# Tuning an antibody Fv against an Lrp/AsnC ligand binding domain

The target is an Lrp/AsnC ligand binding domain-containing protein from Micrococcaceae: MTRLENEVLDNPDRRIPPAALGYGLLSFIELHVDQRYLEEITAKLATIPEVLEAHGLTGNADILVRVAAKDAEQLFRVHGQLLHIDGVNRADSALSMAQLVPYRTTALLRHSLQTSSQ

The starting Fv, numbered sequentially along each chain: VH: EVQLQQSGPELVRPGASMKISCKASGYTFTSYFMNWVKQSHGKNLEWIGLIMIDAGLASYNQKFKGKATLTVDKSSSTAYMELLSLTSEDSAVYYCARLDYGKYYNYKIDYWGQGTTLTVSS VL: QAVVTQESALTTSPGETVTLTCRSSTGAVGDGMYANWVQEKPDHLFTGLIGGTSNRVPGVPARFSGSLIGDKAALTITGAQTEDEAIYFCALFDVPHFVFGGGTKLTVL

Co-folded model of the target and the binder:
């Protein structure tokens, strides 16, 4: 159990919170795209340093993008950069008010270990 | 039939605060951004700020930081500008102006409110 | 802070082509800086004409066109009409900040 946990866990020291770099604003941006351009859009998203991650969705939006910025001006610029990408038809921004539950996998790991003893 | 209906003219004393409203109709309010603009004595235009309606996020002309505050009420499709600590230099006509924040940097100021005249008298 | 410069006044005649220009003190228009053109008619009647430097607002007559001339933005009125007599403002957008020019009074005689 302990050896398996150590072998599959990422070193948490390699995660730098965006706020520690001065990126104190967090936004979630929903993209509506032409699916024929998905590969090109993905490549372009990967070139934007403010884009922390992007996920393809099955819902109303096609891609959910997590964006960190230093200030409002940078968020306006990133929003425009996303709309400039060929195949992106619409971008809808929602500013994060608070992180209610932080990203973590330890609760999942503990749950998995408890159910395996049963 | 896009319309931006601003609140009526105001006469206020120095040191007061006031809030100008801009009620939008004929379009999806959250799909656009909103500018606020000052016109002194029917001449020069000064940009005050821009608000991203869906996020509630504003950016300001440095000259107006601490003077103006931009907010929105999405449920009533209304943008607001509050002006603080009024002086005679704040006497002007104020406009809301819609920004189409479009693809490929096609940023268009298209529709304007009718203007709100503010008179600050001692 | 950037200064946006426009001609103070221009005179033209009906049927003539007239070009208004707009320049920034801080850089070339069209390289991360985008022009808007706005018309003011009497009694504070403001109408958007052009945004994104060359994109006409829907419903604006085709005689109005926006372009770049060197480092400047330009508004061209091809076949000016008497109702085009107005003040024309340029607004340069360096995202997310606009800076307005002083306006050009166009007289059509």
């Amino acid at each position: 159990m302990t050896r398996l946990e150590n072998e599959v866990l990422d070193n948490p020291d390699r995660r730098i919170p965006p706020a520690a770099l001065g990126y104190g604003l967090l936004s979630f941006i929903e993209l509506h795209v032409d699916q024929r351009y998905l590969e090109e859009i993905t490549a372009k998203l990967a070139t934007i340093p403010e884009v922390l991650e992007a996920h393809g969705l099955t819902g109303n939006a096609d891609i959910l993008v997590r964006v960190a910025a230093k200030d409002a001006e940078q968020l306006f610029r990133v929003h425009g950069q996303l709309l400039h990408i060929d195949g992106v038809n619409r971008a809808d921004s929602a500013l994060s008010m608070a992180q209610l539950v932080p990203y973590r996998t330890t609760a999942l790991l503990r749950h998995s270990l408890q159910t395996s003893s049963q | 039939e896009v319309q931006l209906q601003q609140s009526g003219p105001e006469l206020v004393r120095p040191g007061a605060s006031m809030k100008i409203s801009c009620k939008a109709s004929g379009y999806t309010f959250t799909s656009y951004f909103m500018n606020w603009v000052k016109q002194s004595h029917g001449k020069n235009l000064e940009w005050i700020g821009l608000i991203m309606i869906d996020a509630g996020l504003a950016s300001y002309n440095q000259k107006f930081k601490g003077k103006a505050t931009l907010t929105v009420d999405k449920s009533s499709s209304t943008a607001y500008m509050e002006l603080l600590s009024l002086t005679s230099e704040d006497s002007a006509v104020y406009y809301c102006a819609r920004l189409d924040y479009g693809k490929y940097y096609n940023y268009k100021i298209d529709y304007w409110g009718q203007g709100t005249t503010l008179t600050v008298s001692s | 802070q950037a200064v946006v410069t426009q001609e103070s006044a221009l005179t033209t005649s009906p049927g003539e082509t007239v070009t208004l220009t707009c320049r920034s003190s801080t850089g070339a228009v069209g390289d991360g800086m985008y022009a808007n053109w706005v018309q003011e008619k009497p009694d504070h009647l403001f109408t958007g004409l052009i945004g994104g430097t060359s994109n006409r607002v829907p419903g604006v007559p085709a005689r109005f066109s926006g372009s770049l001339i060197g480092d400047k933005a330009a508004l061209t009125i091809t076949g000016a009409q008497t109702e085009d007599e107005a003040i024309y403002f340029c607004a340069l957008f360096d995202v997310p900040h606009f800076v307005f020019g002083g306006g050009t009074k166009l007289t059509v005689l």

All structures and binding effects described here are computed predictions, and none has been measured.

## Candidate 1: VH L50->V

VH L50->V is predicted to boost binding and becomes the reference. This CDR-H2 position packs against the target's helical F76 with either side chain, so valine keeps the hydrophobic contact with less bulk.

CDR-H3 also adjusts. VH G102 gains a backbone hydrogen bond to target H84, and VH Y107 replaces VH Y104 in packing on that histidine, while VH K103 stops packing on target V88 and N89. The benefit may come from this rearrangement.

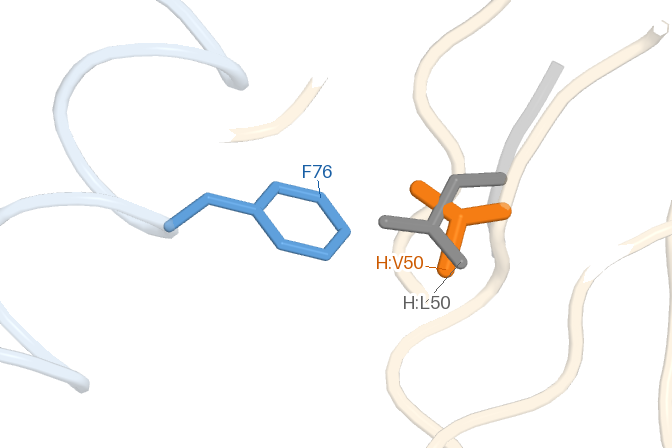
VH L50->V beside target F76, with the old side chain gray, the new one orange and the target blue. These views use one predicted model apiece and draw its polar contacts as dashes; the text follows the consensus of the predictions, so the two can differ.

## Candidate 2: VH L57->N

VH L57->N brings a large predicted loss. The CDR-H2 leucine covers target A72, L75 and F76, a nonpolar patch on the helix. Polar asparagine is probably a poor match for that surface, although the variant has no reliable pose to examine.

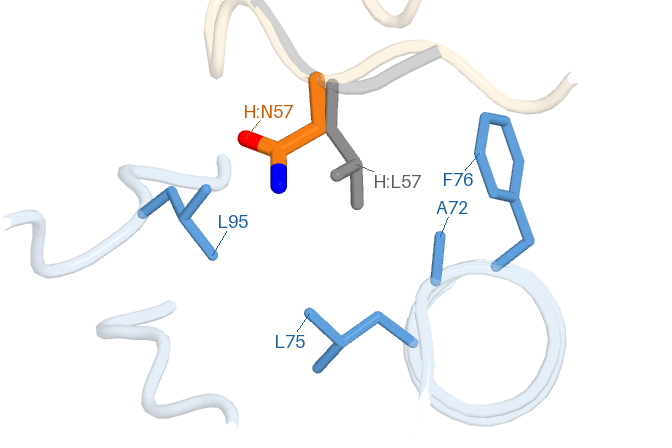
VH L57->N laid onto the reference pose, with target A72, L75, F76 and L95.

## Candidate 3: VL P96->S

By the score, VL P96->S is far inferior. Proline in CDR-L3 rests against target E73 and F76, and with serine the complex cannot be placed confidently. Serine offers less nonpolar surface and a more flexible backbone, either of which could matter.

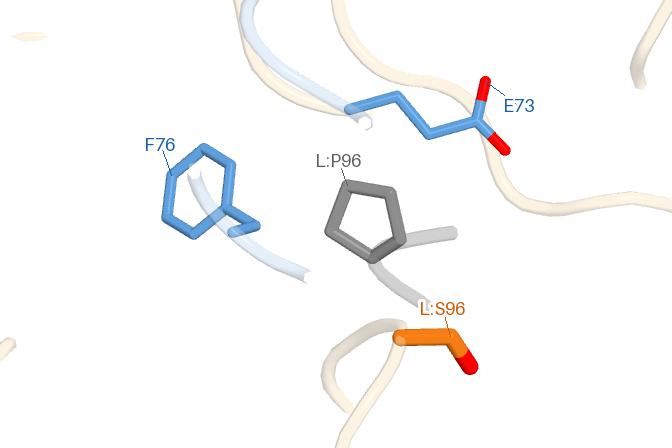
VL P96->S near target E73 and F76.

## Candidate 4: VL H97->S

VL H97->S is expected to reduce affinity sharply. In the reference, this CDR-L3 histidine packs against target E73. Serine may be too short to do the same, or may support the loop less well, but the modelled pose is too uncertain to tell.

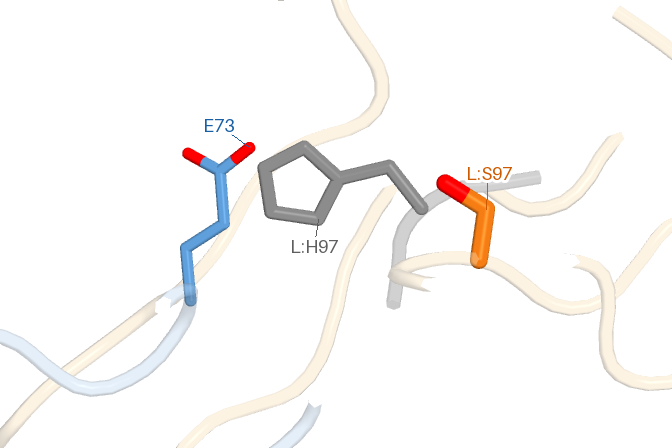
VL H97->S near target E73.

## Candidate 5: VH G102->A

VH G102->A is predicted to be tolerated, with no clear gain, so glycine stays. Alanine gives up this CDR-H3 position's backbone hydrogen bond to target H84 and only grazes L83 and H84, while VH Y101 loses its packing on L83. New hydrogen bonds may compensate: VH Y104 and Y107 bond to target H84, and VH K103 to the backbone of target I85.

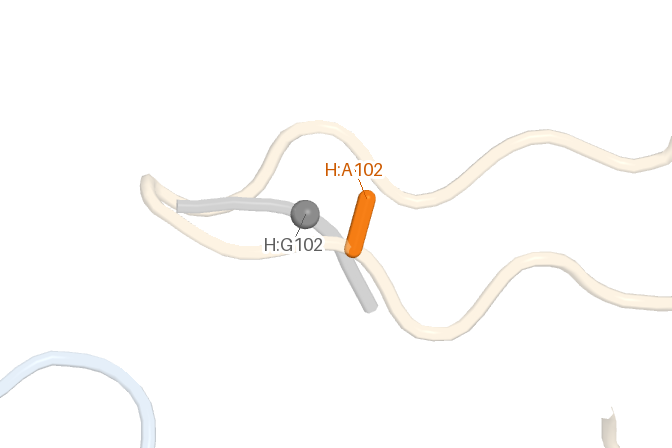
VH G102->A, with no target residue near enough to be drawn.

## Candidate 6: VH F33->Q

Predicted binding is essentially unchanged by VH F33->Q, and the reference stands. The CDR-H1 phenylalanine packs on target F76 and H79, whereas glutamine retains only F76. An aromatic ring is apparently not required here.

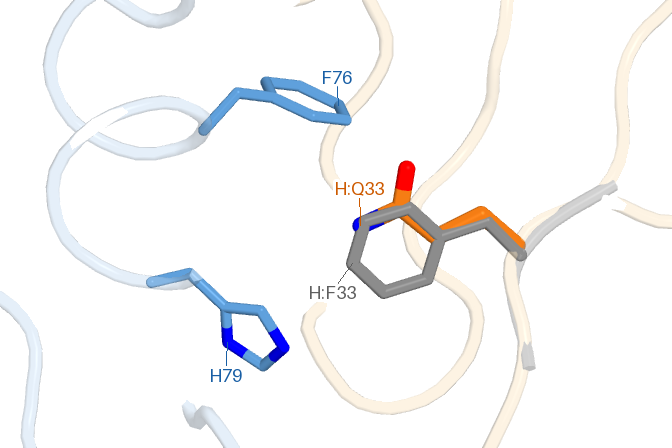
VH F33->Q beside target F76 and H79.

## Candidate 7: VH D54->E

VH D54->E is predicted to diminish binding. The CDR-H2 aspartate packs against D92 and S93 on a target strand and hydrogen-bonds to the S93 backbone, despite sharing a negative charge with D92.

Glutamate keeps the charge and still touches D92 but loses both S93 contacts, suggesting that it is too long for the site. A hydrogen bond gained between VL H97 and target E73 does not rescue it.

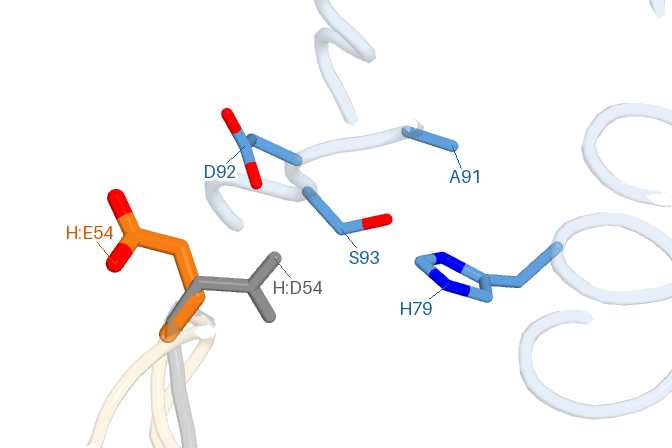
VH D54->E among target H79, A91, D92 and S93.

## Candidate 8: VH Y105->T

VH Y105->T is level with the reference by the score and is not kept. Like tyrosine, threonine at this CDR-H3 position packs on target H84, and its backbone adds a hydrogen bond there. VH Y107 also bonds to H84, while VH Y101 loses its packing on target L83. These changes seem to balance out.

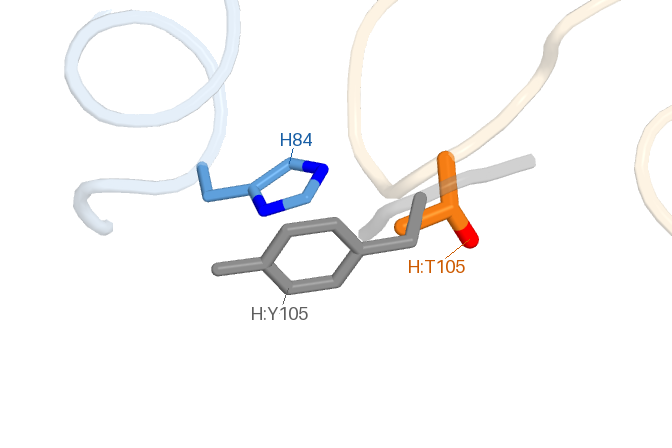
VH Y105->T beside target H84.

## Candidate 9: VH F33->L

VH F33->L is predicted to be severely damaging. Leucine keeps phenylalanine's contact with target F76 and loses H79. Elsewhere, the bond from VH G102 to target H84 disappears and one from VL H97 to target E73 forms.

Glutamine also lost H79 and was tolerated, so that contact cannot explain the drop. Branched leucine may fit poorly and disturb CDR-H3, but this is tentative.

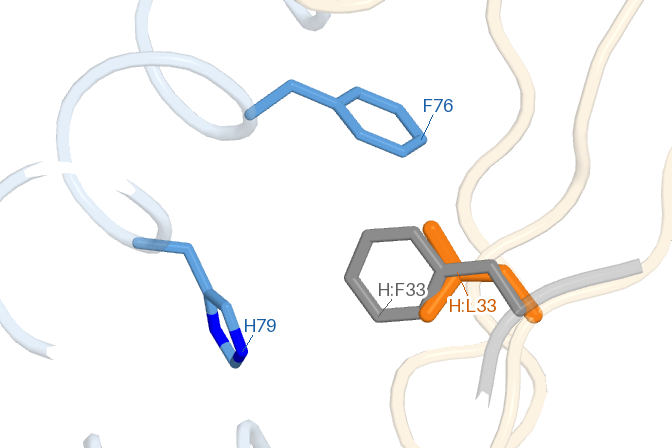
VH F33->L beside target F76 and H79.

## Candidate 10: VH D54->S

VH D54->S gives a predicted gain and joins VH L50->V in the reference. Serine preserves aspartate's packing on target D92 and S93 and its hydrogen bond to the S93 backbone, while removing the negative charge beside D92. Taken with the glutamate result, this suggests that a short, neutral, polar side chain suits the strand.

VL H97 no longer packs on target E73, so that particular contact appears dispensable.

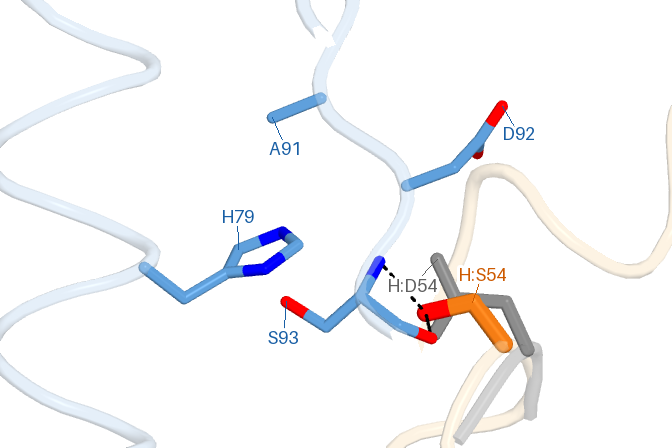
VH D54->S among target H79, A91, D92 and S93.

## Candidate 11: VH Y101->M

Affinity is expected to fall steeply with VH Y101->M. This CDR-H3 tyrosine hydrogen-bonds to the backbone of target F76, packs along H79, G80 and L83, and bonds to H84 through its own backbone.

Methionine, with neither ring nor hydroxyl, merely brushes L83. Losing so much of the hold on the helix probably outweighs a regained hydrogen bond between VL H97 and target E73.

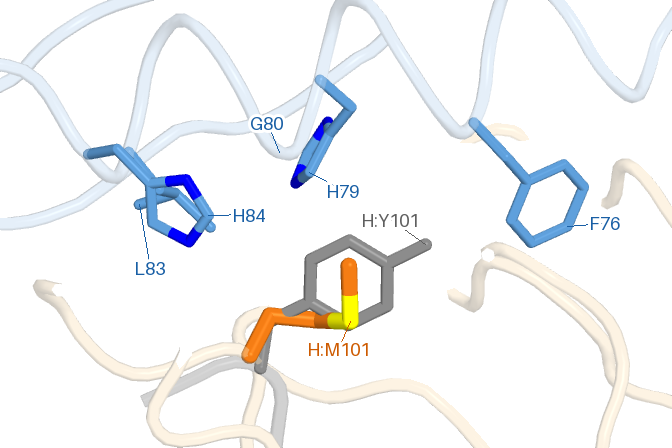
VH Y101->M along target F76, H79, G80, L83 and H84.

## Candidate 12: VL P96->W

VL P96->W leads to a large predicted loss. Proline fits against target E73 and F76, while tryptophan yields no dependable pose. Since both a small polar and a bulky aromatic replacement fare badly, proline's compact shape or its restraint on the loop is probably what counts.

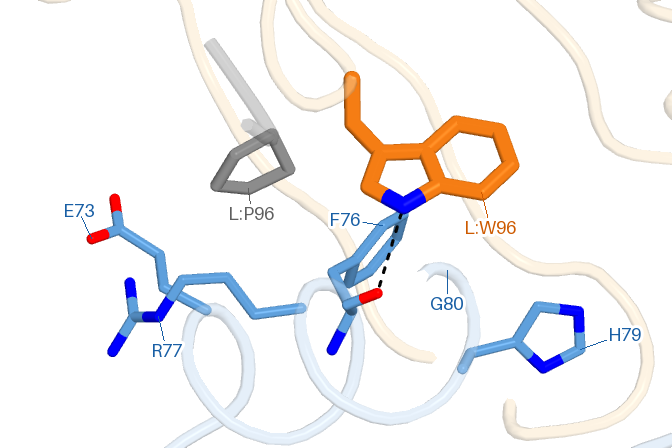
VL P96->W near target E73, F76, R77, H79 and G80.

## Candidate 13: VH F33->V

VH F33->V is inferior by the score. Where phenylalanine packs on target F76 and H79, the shorter valine scarcely reaches F76. Reach alone cannot explain this position, because leucine kept F76 and suffered more. Both branched aliphatic residues do poorly while glutamine is tolerated, hinting that shape matters more than hydrophobicity.

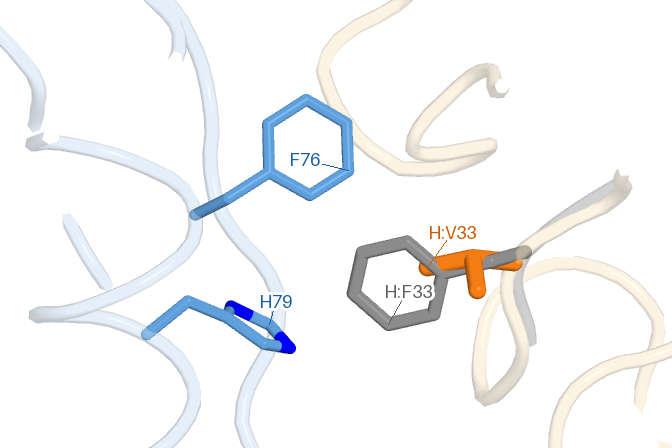
VH F33->V beside target F76 and H79.

## Candidate 14: VH Y107->L

VH Y107->L is predicted to diminish binding greatly. The CDR-H3 tyrosine packs against target H84, and the leucine variant has no trustworthy pose. The flat ring may be needed against the histidine or to support the loop itself.

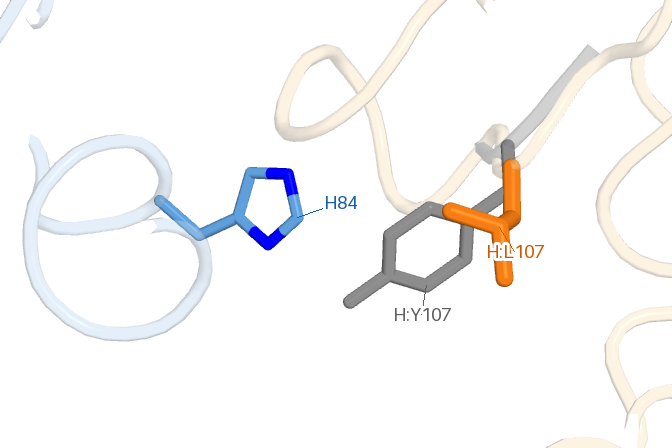
VH Y107->L laid onto the reference pose, with target H84.

## The final design and what the target wants

The best design is candidate 10, carrying VH L50->V/D54->S. It is far superior to the start by the score, with a moderately confident predicted interface.

Its sequence: VH: EVQLQQSGPELVRPGASMKISCKASGYTFTSYFMNWVKQSHGKNLEWIGVIMISAGLASYNQKFKGKATLTVDKSSSTAYMELLSLTSEDSAVYYCARLDYGKYYNYKIDYWGQGTTLTVSS VL: QAVVTQESALTTSPGETVTLTCRSSTGAVGDGMYANWVQEKPDHLFTGLIGGTSNRVPGVPARFSGSLIGDKAALTITGAQTEDEAIYFCALFDVPHFVFGGGTKLTVL

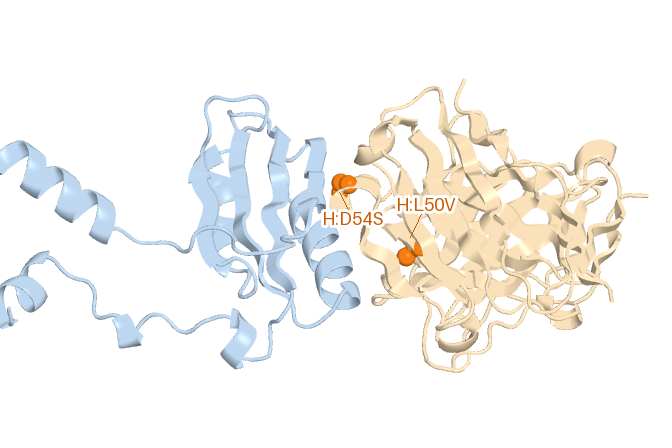
The final complex, with the target pale blue, the Fv pale orange and the side chains of VH V50 and S54 as orange spheres.

The predictions favor close nonpolar packing around target F76, supplied by VH F33, V50, M52 and L57 and VL V95 and P96. Valine is preferred to leucine at VH 50. VH 33 accepts phenylalanine or glutamine, but leucine and valine are best avoided there, as is asparagine at VH 57. In CDR-L3, the predictions favor keeping VL P96 and H97, although the histidine's role is unclear.

Along the helix toward target H84, they favor tyrosines at VH 101 and 107 over the nonaromatic replacements tried, while VH 102 and 105 allow some variation. At the strand bearing target D92 and S93, they favor a small neutral residue at VH 54 that can hydrogen-bond to the backbone, with no negative charge facing D92.